The target is a PemK family transcriptional regulator from Bacteria: MAGLICRGEIRWYKFSKPDKKRPVLVLTRATHIEYLKTVTVAPITSAIREVPSQVHLSIEDGLQNDCVVNLDHLRTVEKSHLGSLIATLSNDRLVEIKIAILYALGF
The starting binder is a nanobody, numbered straight along the chain: QVQLQESGGGLVQAGGSLRLSCATSTHLDDDYILAWFRQAPGKEREFVAVLLLGGDFTDYANSVKNRFTISRDNAKNTVYLQMNSLKPEDTAVYYCAAKPPGWPSVRVSGFFNWGQGTQVTVSS

Predicted starting complex, target first:
């Protein structure tokens, strides 16, 4: 049983263009991750904009610097291409993520 | 300027229930966020529950999930926190807070409109 990737995990991911390694937040629900070849993620970036579709993360979340999860840029990625675990968000942080997703998608 | 007023606190035995109310001085737009926080003696204020005032989304801290329910009565400009199966560790001053649309945060620093708080004491 390999590939124990869970929602709320922040992992490294190497984007093809530009060829850059960045953290991503895993969003796909736990009940299906084992069976999927791809998962939905949100990129984490230092380009902070104070908008409702971004969630601020910091050293308290296990990151090196202040950054944001950008829910306007949801991506589908190959599960096998997710790298090492950086951190796992607490439930309170995931509550903020849910609110930001609703805003970003307009529900 | 929106004003918030909590009520409904008190002394209750473990296993009991209380309903807290948060009255707003005026109707808040549906995209406002209202949240409950609590602060136990010697601790920082912590998130308890959140409601998007459009009425479709609620969520909770793990420590209160399945025991507490947040709800709204639009006709009375009031948000409620129903607290069931209370434990001594739920003892705290409970605050309601509201914010307009903006950075989605359930951290204390994300809210600017606070009530004065209501004491809940759960005896063992």
């Amino acid at each position: 049983m390999a590939g124990l990737i869970c929602r709320g995990e922040i992992r490294w991911y190497k984007f093809s263009k530009p060829d850059k390694k960045r953290p991503v937040l895993v969003l796909t629900r736990a009940t299906h991750i084992e069976y999927l070849k791809t998962v939905t993620v949100a990129p984490i970036t230092s380009a902070i904009r104070e908008v409702p579709s971004q969630v601020h993360l910091s050293i308290e979340d296990g990151l090196q610097n202040d950054c944001v999860v950008n829910l306007d840029h949801l991506r589908t990625v190959e599960k096998s291409h997710l790298g090492s675990l950086i951190a796992t968000l607490s439930n309170d942080r995931l509550v903020e993520i849910k609110i930001a997703i609703l805003y970003a998608l307009g529900f | 300027q929106v004003q918030l007023q909590e009520s409904g606190g008190g002394l209750v035995q473990a296993g009991g229930s209380l309903r807290l109310s948060c009255a707003t001085s005026t109707h808040l737009d549906d995209d406002y966020i209202l949240a409950w926080f609590r602060q136990a003696p010697g601790k920082e204020r912590e998130f308890v529950a959140v409601l998007l005032l459009g009425g479709d989304f609620t969520d909770y801290a793990n420590s209160v999930k399945n025991r507490f329910t947040i709800s709204r009565d639009n006709a009375k400009n009031t948000v409620y926190l129903q607290m069931n199966s209370l434990k001594p560790e739920d003892t705290a001053v409970y605050y309601c807070a509201a914010k307009p649309p903006g950075w989605p945060s359930v951290r204390v620093s994300g809210f600017f409109n606070w009530g004065q708080g209501t004491q809940v004491t759960v005896s063992s």
Every structure and outcome below was computed; changes in binding are predictions, and none was measured at the bench.

Round 1 was the double swap V106R+R107D, on neighboring residues of CDR3. On this prediction, the pair would make binding much weaker, so the working design stayed as it was. V106 had packed against the target's E96, while R107 sat near the target's R93, a pairing of like charges. The new side chains could not be placed with any certainty. D107 should have suited R93 on charge alone, so the trouble may lie more with the long, charged arginine that replaced a compact, greasy valine. The two swaps came together, so that stays a guess.

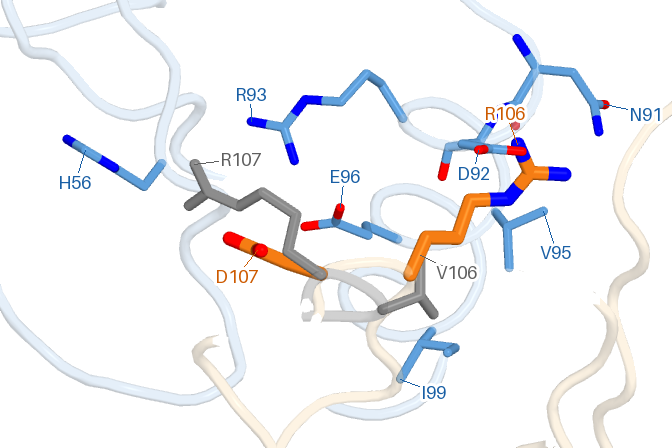
V106R+R107D close-up, with the old side chains in gray, the new ones in orange and the target's residues, including R93, V95 and E96, in blue; the variant is laid onto the earlier design's pose. Only one of the repeated predictions is pictured each time, with dashes for its possible hydrogen bonds; the description keeps to bonds found in a majority of the models.

Round 2 took S105K+R107P, again in CDR3. Affinity for the target after this pair: sharply reduced, by the model's estimate. The working design was kept. S105 had only grazed the target's E96, and R107 still faced R93. Counting charges would have favored both swaps, since a lysine near E96 should attract and losing the arginine should ease the repulsion from R93. The known contacts therefore don't explain the drop, and the variant's own contacts were too uncertain to read.

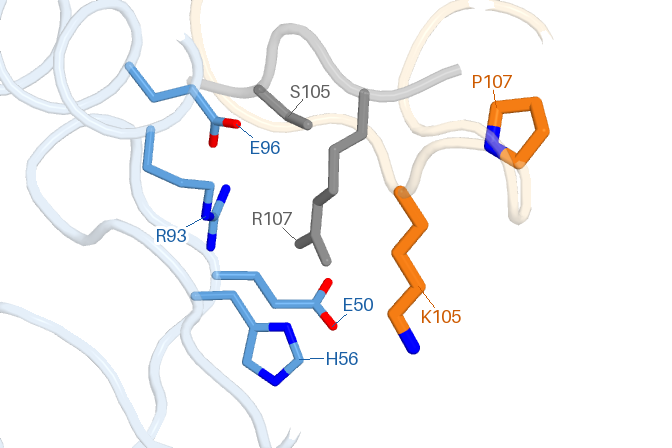
S105K+R107P close-up with the target's E50, H56, R93 and E96, the variant laid onto the earlier design's pose.

Round 3 was a single swap in CDR2, D59I. According to the structural model, D59I strongly decreased binding to the target, and the working design went forward unchanged. D59 had packed on the target's V95 and K98 and formed a salt bridge with K98. Isoleucine is bulkier and carries no charge, so it could not keep that bridge and may have fitted poorly beside the lysine. No dependable position emerged for I59 to test the idea.

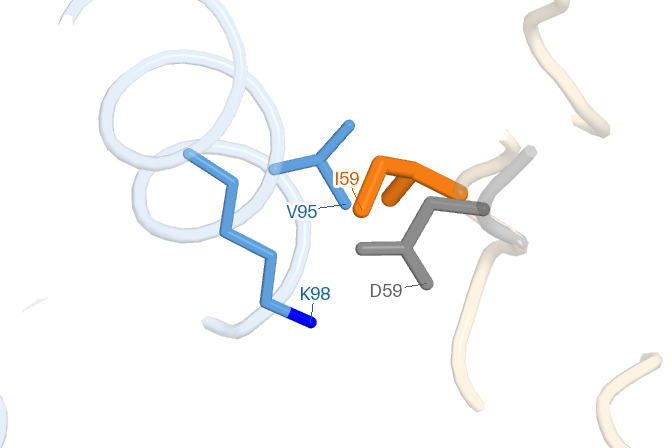
D59I close-up with the target's V95 and K98, the variant laid onto the earlier design's pose.

Round 4 paired W103H+P104I in CDR3. The double swap likely made the binder, relative to the working design, a much looser one, so it was dropped. W103 had covered the target's I48, E50, H56 and V68, and P104 had rested on P52, I99 and A100. Histidine is smaller and more polar than tryptophan, which may have cost some of that broad packing. The share owed to each swap can't be separated, and the new contacts were not resolved.

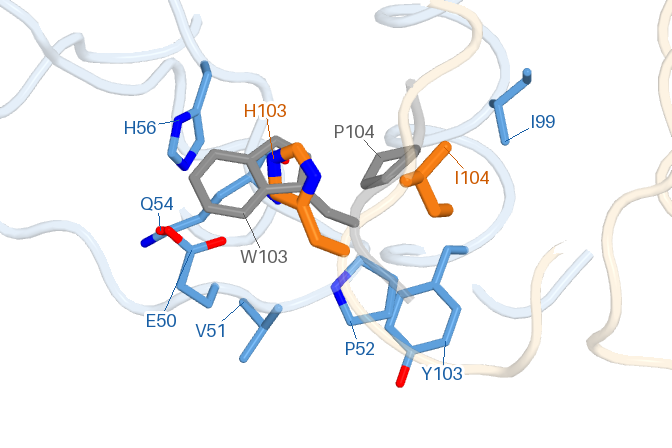
W103H+P104I close-up with target residues including E50, P52, H56, I99 and Y103.

Round 5 joined CDR2 to CDR3 with L52R+R107S. Introduced into the binder, the pair gave a predicted affinity that was badly compromised, and the working design held its place. L52 had packed on the target's I99, greasy against greasy, while R107 lay near R93. Putting a charged arginine against I99 is a plausible cause, because that surface offers it no partner. R107S changed at the same time, though, and the model left both new residues in doubt.

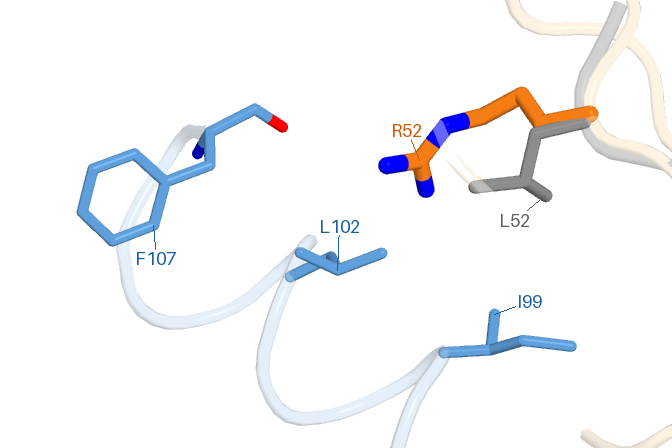
L52R close-up with the target's I99, L102 and F107, the variant laid onto the earlier design's pose.

Round 6 was F57S+V106K, one swap in CDR2 and one in CDR3. Computationally, the binder carrying F57S+V106K bound far less favorably than the working design, which was retained. F57 had packed on the target's K98, I99 and L102; V106 had packed on E96. Serine is small and polar, so it probably gave up much of the greasy cover over I99 and L102. Lysine at 106 had an acid close by in E96, yet that did not rescue the pair. Neither new side chain had a settled position.

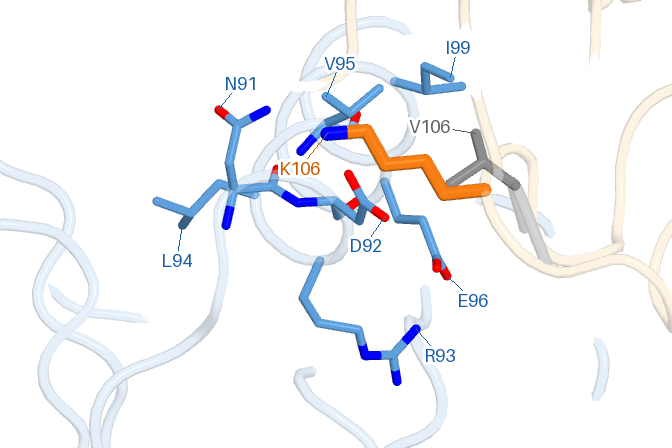
V106K close-up with target residues including D92, R93, V95 and E96, the variant laid onto the earlier design's pose.

Round 7 tried D59W+S105K. On this prediction, the two together would make binding much weaker, and the working design carried on. D59 had its salt bridge to the target's K98 and its packing on V95 and K98; S105 had made only slight contact with E96. Tryptophan is far larger than aspartate and uncharged, so crowding next to K98 is a reasonable suspicion. S105K muddies the reading, and the modelled variant offered no reliable contacts.

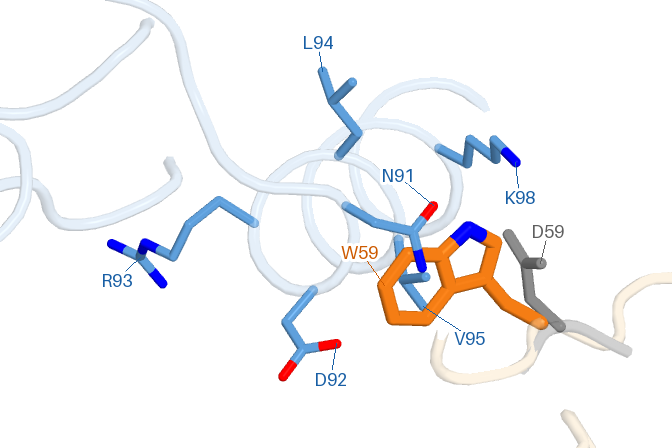
D59W close-up with target residues including N91, V95 and K98, the variant laid onto the earlier design's pose.

Round 8 was V50Y alone, in CDR2. Affinity for the target after V50Y: greatly reduced, the model predicted. The swap was not carried forward. V50 had packed on the target's I99. Tyrosine is much bulkier and brings a polar hydroxyl, and there may simply have been no room for it at that spot. Where Y50 would sit remained unclear.

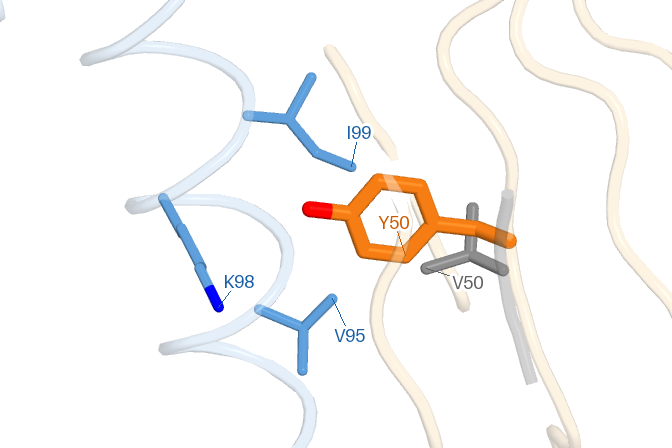
V50Y close-up with the target's V95, K98 and I99.

Round 9 was another single swap, V106A in CDR3. According to the structural model, V106A strongly decreased binding to the target, leaving the working design in place. Valine had packed on the target's E96. Alanine is still greasy but smaller, so the likely loss is bulk rather than character. With nothing else changed, the effect belongs to position 106, even though the contacts of A106 could not be trusted.

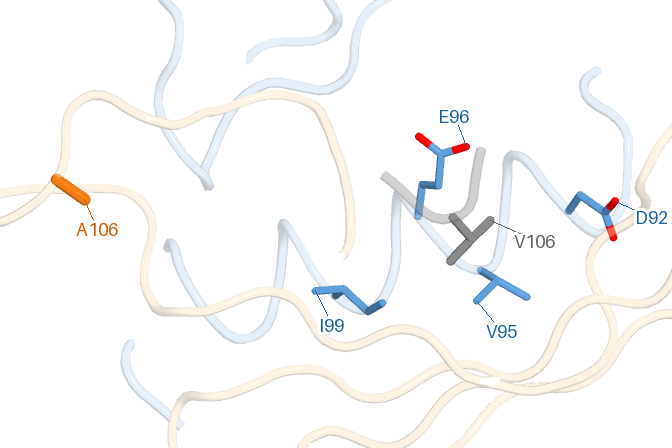
V106A close-up with the target's D92, V95, E96 and I99, the variant laid onto the earlier design's pose.

Round 10 was F57E, alone in CDR2. The swap likely made the binder, relative to the working design, a much looser one, and it was set aside. F57 had packed on the target's K98, I99 and L102. Glutamate could in principle have paired with K98, but it would also have set a charge against I99 and L102, which is probably the greater cost. The model did not show a firm position for E57.

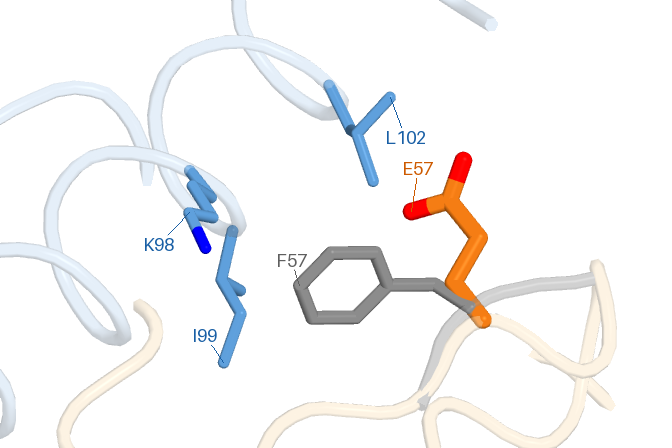
F57E close-up with the target's K98, I99 and L102, the variant laid onto the earlier design's pose.

Round 11 combined S105Y+R107Q in CDR3. Introduced into the binder, the pair gave a predicted affinity that was severely compromised, so the working design stood. S105 had scarcely met the target's E96, and R107 had been near R93 without a favorable contact. Glutamine should have relieved that like-charge pairing, so the starting contacts give no clear reason for the fall. Nor did the variant's model, which was too unsure to interpret.

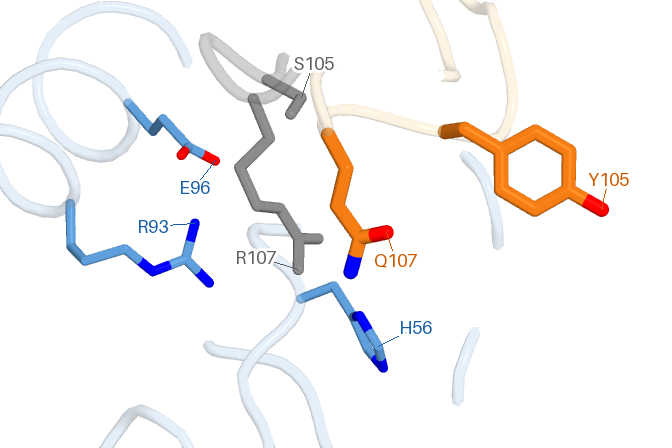
S105Y+R107Q close-up with the target's H56, R93 and E96, the variant laid onto the earlier design's pose.

Round 12 was S105K+V106R, two positively charged residues side by side in CDR3. Computationally, the binder carrying S105K+V106R bound far less favorably than the working design, which remained the base for the next swap. V106 had packed on the target's E96, and S105 had lightly brushed it. Both newcomers could have been drawn to that acid, yet the prediction went the other way. Losing valine's compact, greasy side chain is the likelier cause, though the swaps were not separated and their contacts stayed unresolved.

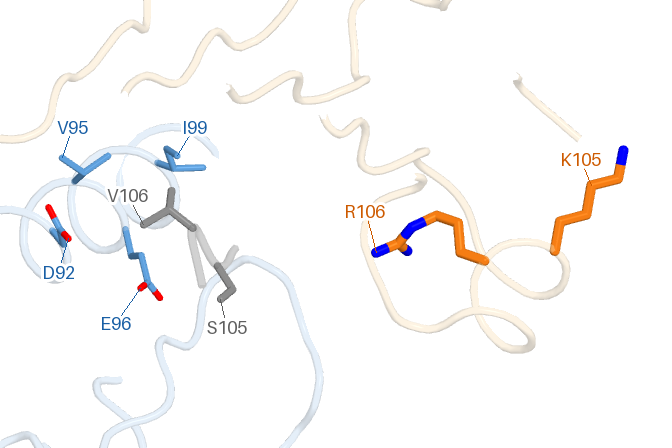
S105K+V106R close-up with the target's D92, V95, E96 and I99, the variant laid onto the earlier design's pose.

Round 13 was P104L, a single swap in CDR3. On this prediction, P104L would make binding weaker, a plain loss rather than a drastic one. The working design was kept. P104 had packed on the target's P52, I99 and A100. Leucine is greasy too, so lost greasiness can't be the answer; proline's rigidity may matter here, as leucine is more flexible. The new contacts were not clear enough to check this.

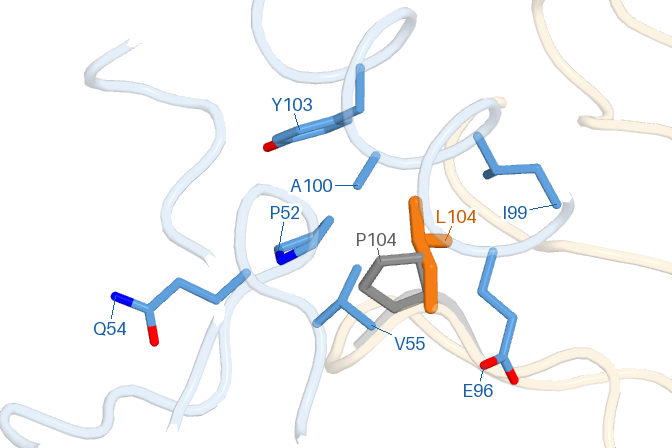
P104L close-up with target residues including P52, V55, I99, A100 and Y103.

Round 14 paired P101Y+W103T in CDR3. Affinity for the target after this pair: improved, by the model's estimate. Both swaps entered the working design. P101 had made no lasting contact; Y101 packed on the target's P52, I99 and Y103, and its side chain hydrogen-bonded to the backbone of I99. The binder's W103 gave up its packing on I48, E50, H56 and V68, and T103 only skimmed E50 and P52. D59 also lost its packing on K98. The new tyrosine contacts may have outweighed those losses, but the swaps came together and neither can claim the gain.

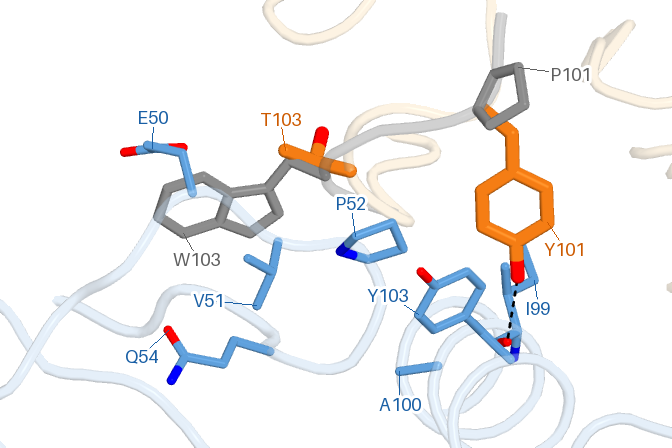
P101Y+W103T close-up with target residues including E50, P52, I99 and Y103.

Round 15 tested F57K+P104N on the new working design. According to the structural model, the pair strongly decreased binding to the target, and it was not adopted. F57 had packed on the target's K98, I99 and L102, and P104 on P52, I99 and A100. Lysine at 57 brought a positive charge up to K98, which already has one, so repulsion is a fair inference. P104N may have added to the damage; the uncertain model could not divide the blame.

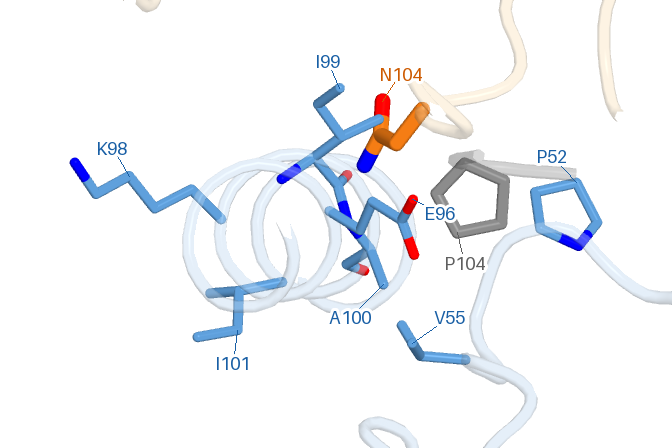
P104N close-up with target residues including P52, E96, I99 and A100, the variant laid onto the earlier design's pose.

Round 16 made two cuts in CDR2, F57V+D59A. The double swap likely made the binder, relative to the working design, neither tighter nor looser, so the working design was left alone. V57 kept its packing on the target's I99 and L102 but lost K98. A59 gave up the salt bridge with K98 and the packing on V95, and rested on I99 instead. L52 gained packing on the target's Y103 and T103 on Q54, while F47 lost D92, Y60 lost its backbone hydrogen bond to N91, and N62 lost its packing on N91. Valine is still greasy, which may be why position 57 tolerated it. Gains and losses seem to have roughly balanced.

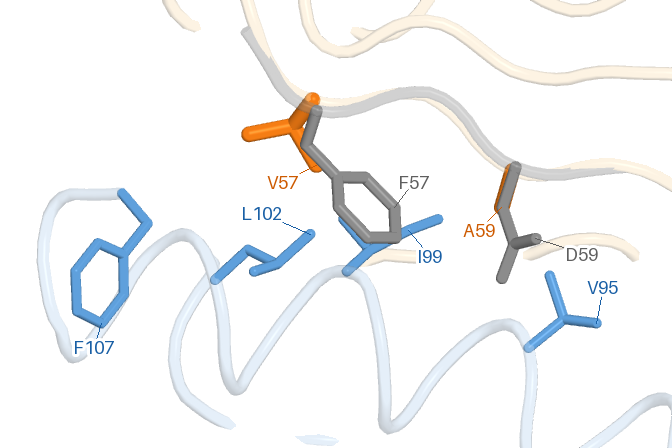
F57V+D59A close-up with the target's V95, I99, L102 and F107, the old binder laid onto the new pose.

Round 17 was Y101V alone, revisiting CDR3. Introduced into the binder, Y101V gave a predicted affinity that was improved, and V101 joined the working design. The tyrosine's packing on the target's I99 and its hydrogen bond to the I99 backbone were gone, but V101 still packed on P52 and Y103. Nearby, L52 gained packing on Y103, and T103 gained a hydrogen bond to E50 and packing on H56. The smaller valine may have let these neighbors settle closer.

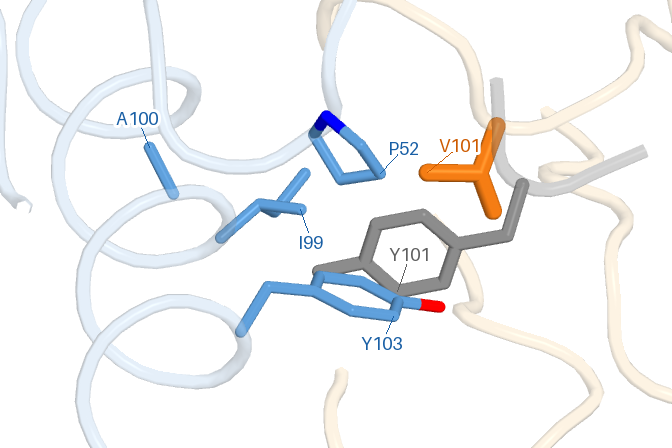
Y101V close-up with the target's P52, I99, A100 and Y103.

Round 18 joined G54K in CDR2 to V106I in CDR3. Computationally, the binder carrying G54K+V106I bound far more favorably than the working design, and both swaps were taken in. G54 had touched nothing steadily, and K54 made only faint contact with the target's G106 and F107. I106 kept what V106 had by then: packing on D92, V95 and E96, and a hydrogen bond from its own backbone to E96. Elsewhere, P104 gained packing on Q54 and V55. T103 gained packing on E50 but lost its hydrogen bond there and its packing on H56, and R107 lost a salt bridge with E60. Isoleucine's extra bulk may have helped, but these contacts hardly account for so large a gain, and the swaps were not separated.

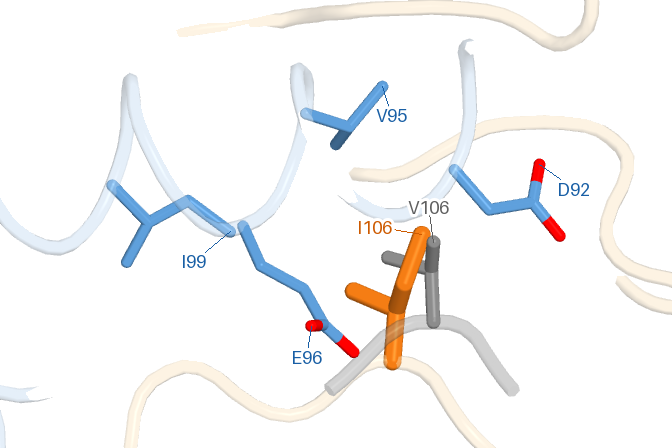
V106I close-up with the target's D92, V95, E96 and I99.

The working design after round 18 was the best overall, predicted to bind far better than the starting nanobody. It carries G54K, P101V, W103T and V106I: QVQLQESGGGLVQAGGSLRLSCATSTHLDDDYILAWFRQAPGKEREFVAVLLLKGDFTDYANSVKNRFTISRDNAKNTVYLQMNSLKPEDTAVYYCAAKPVGTPSIRVSGFFNWGQGTQVTVSS

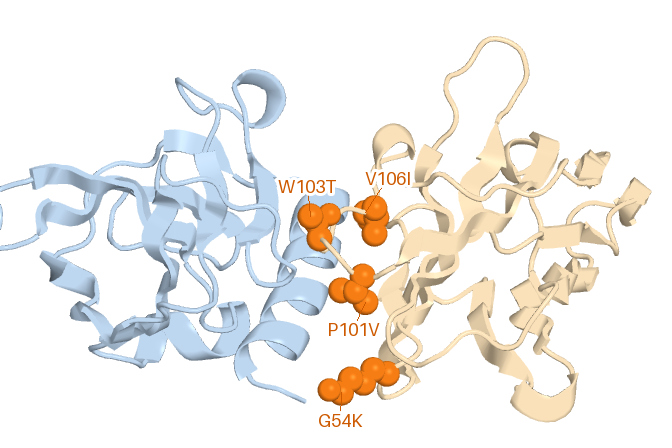
The whole final complex, with the target in pale blue, the binder in pale orange and the side chains that differ from the start as orange spheres.

What the predictions favor is a greasy core flanked by a few well-placed polar contacts. At 57, a greasy side chain should cover the target's I99 and L102. Phenylalanine did this throughout, and valine passed only alongside D59A. Glutamate failed there on its own, and serine and lysine failed in pairs. L52 also serves I99, and arginine there did badly in a pair. V50 is best left small, since tyrosine alone was costly.

In CDR3, position 106 wants a branched, greasy side chain against D92, V95 and E96. Alanine alone was too little, arginine and lysine failed in company, and isoleucine came with a large gain it shared with G54K. P104 should stay proline: leucine alone was worse, and isoleucine and asparagine fell in pairs. At 101, valine was favored over tyrosine in a direct comparison. Threonine at 103 works in the final design, next to E50, so the broad tryptophan was not essential.

Charge needs more care. D59 pairs with the target's K98, and isoleucine there was poor, yet alanine was tolerated together with F57V, so the acid is a preference and not a rule. R107 sits near R93, but in the final model it also forms salt bridges with D61 and E96; every replacement came within a losing pair, so keeping it is prudent but unproven. The same goes for S105. At the edge, F47, Y60 and N62 were never swapped and still meet D92, V95 and N91 in the final model, which is reason enough to leave them be.

The things to avoid are charges set against I99 and L102, extra bulk at 50, and trust in charge-matching alone: a lysine or arginine aimed at E96 never paid off in these predictions.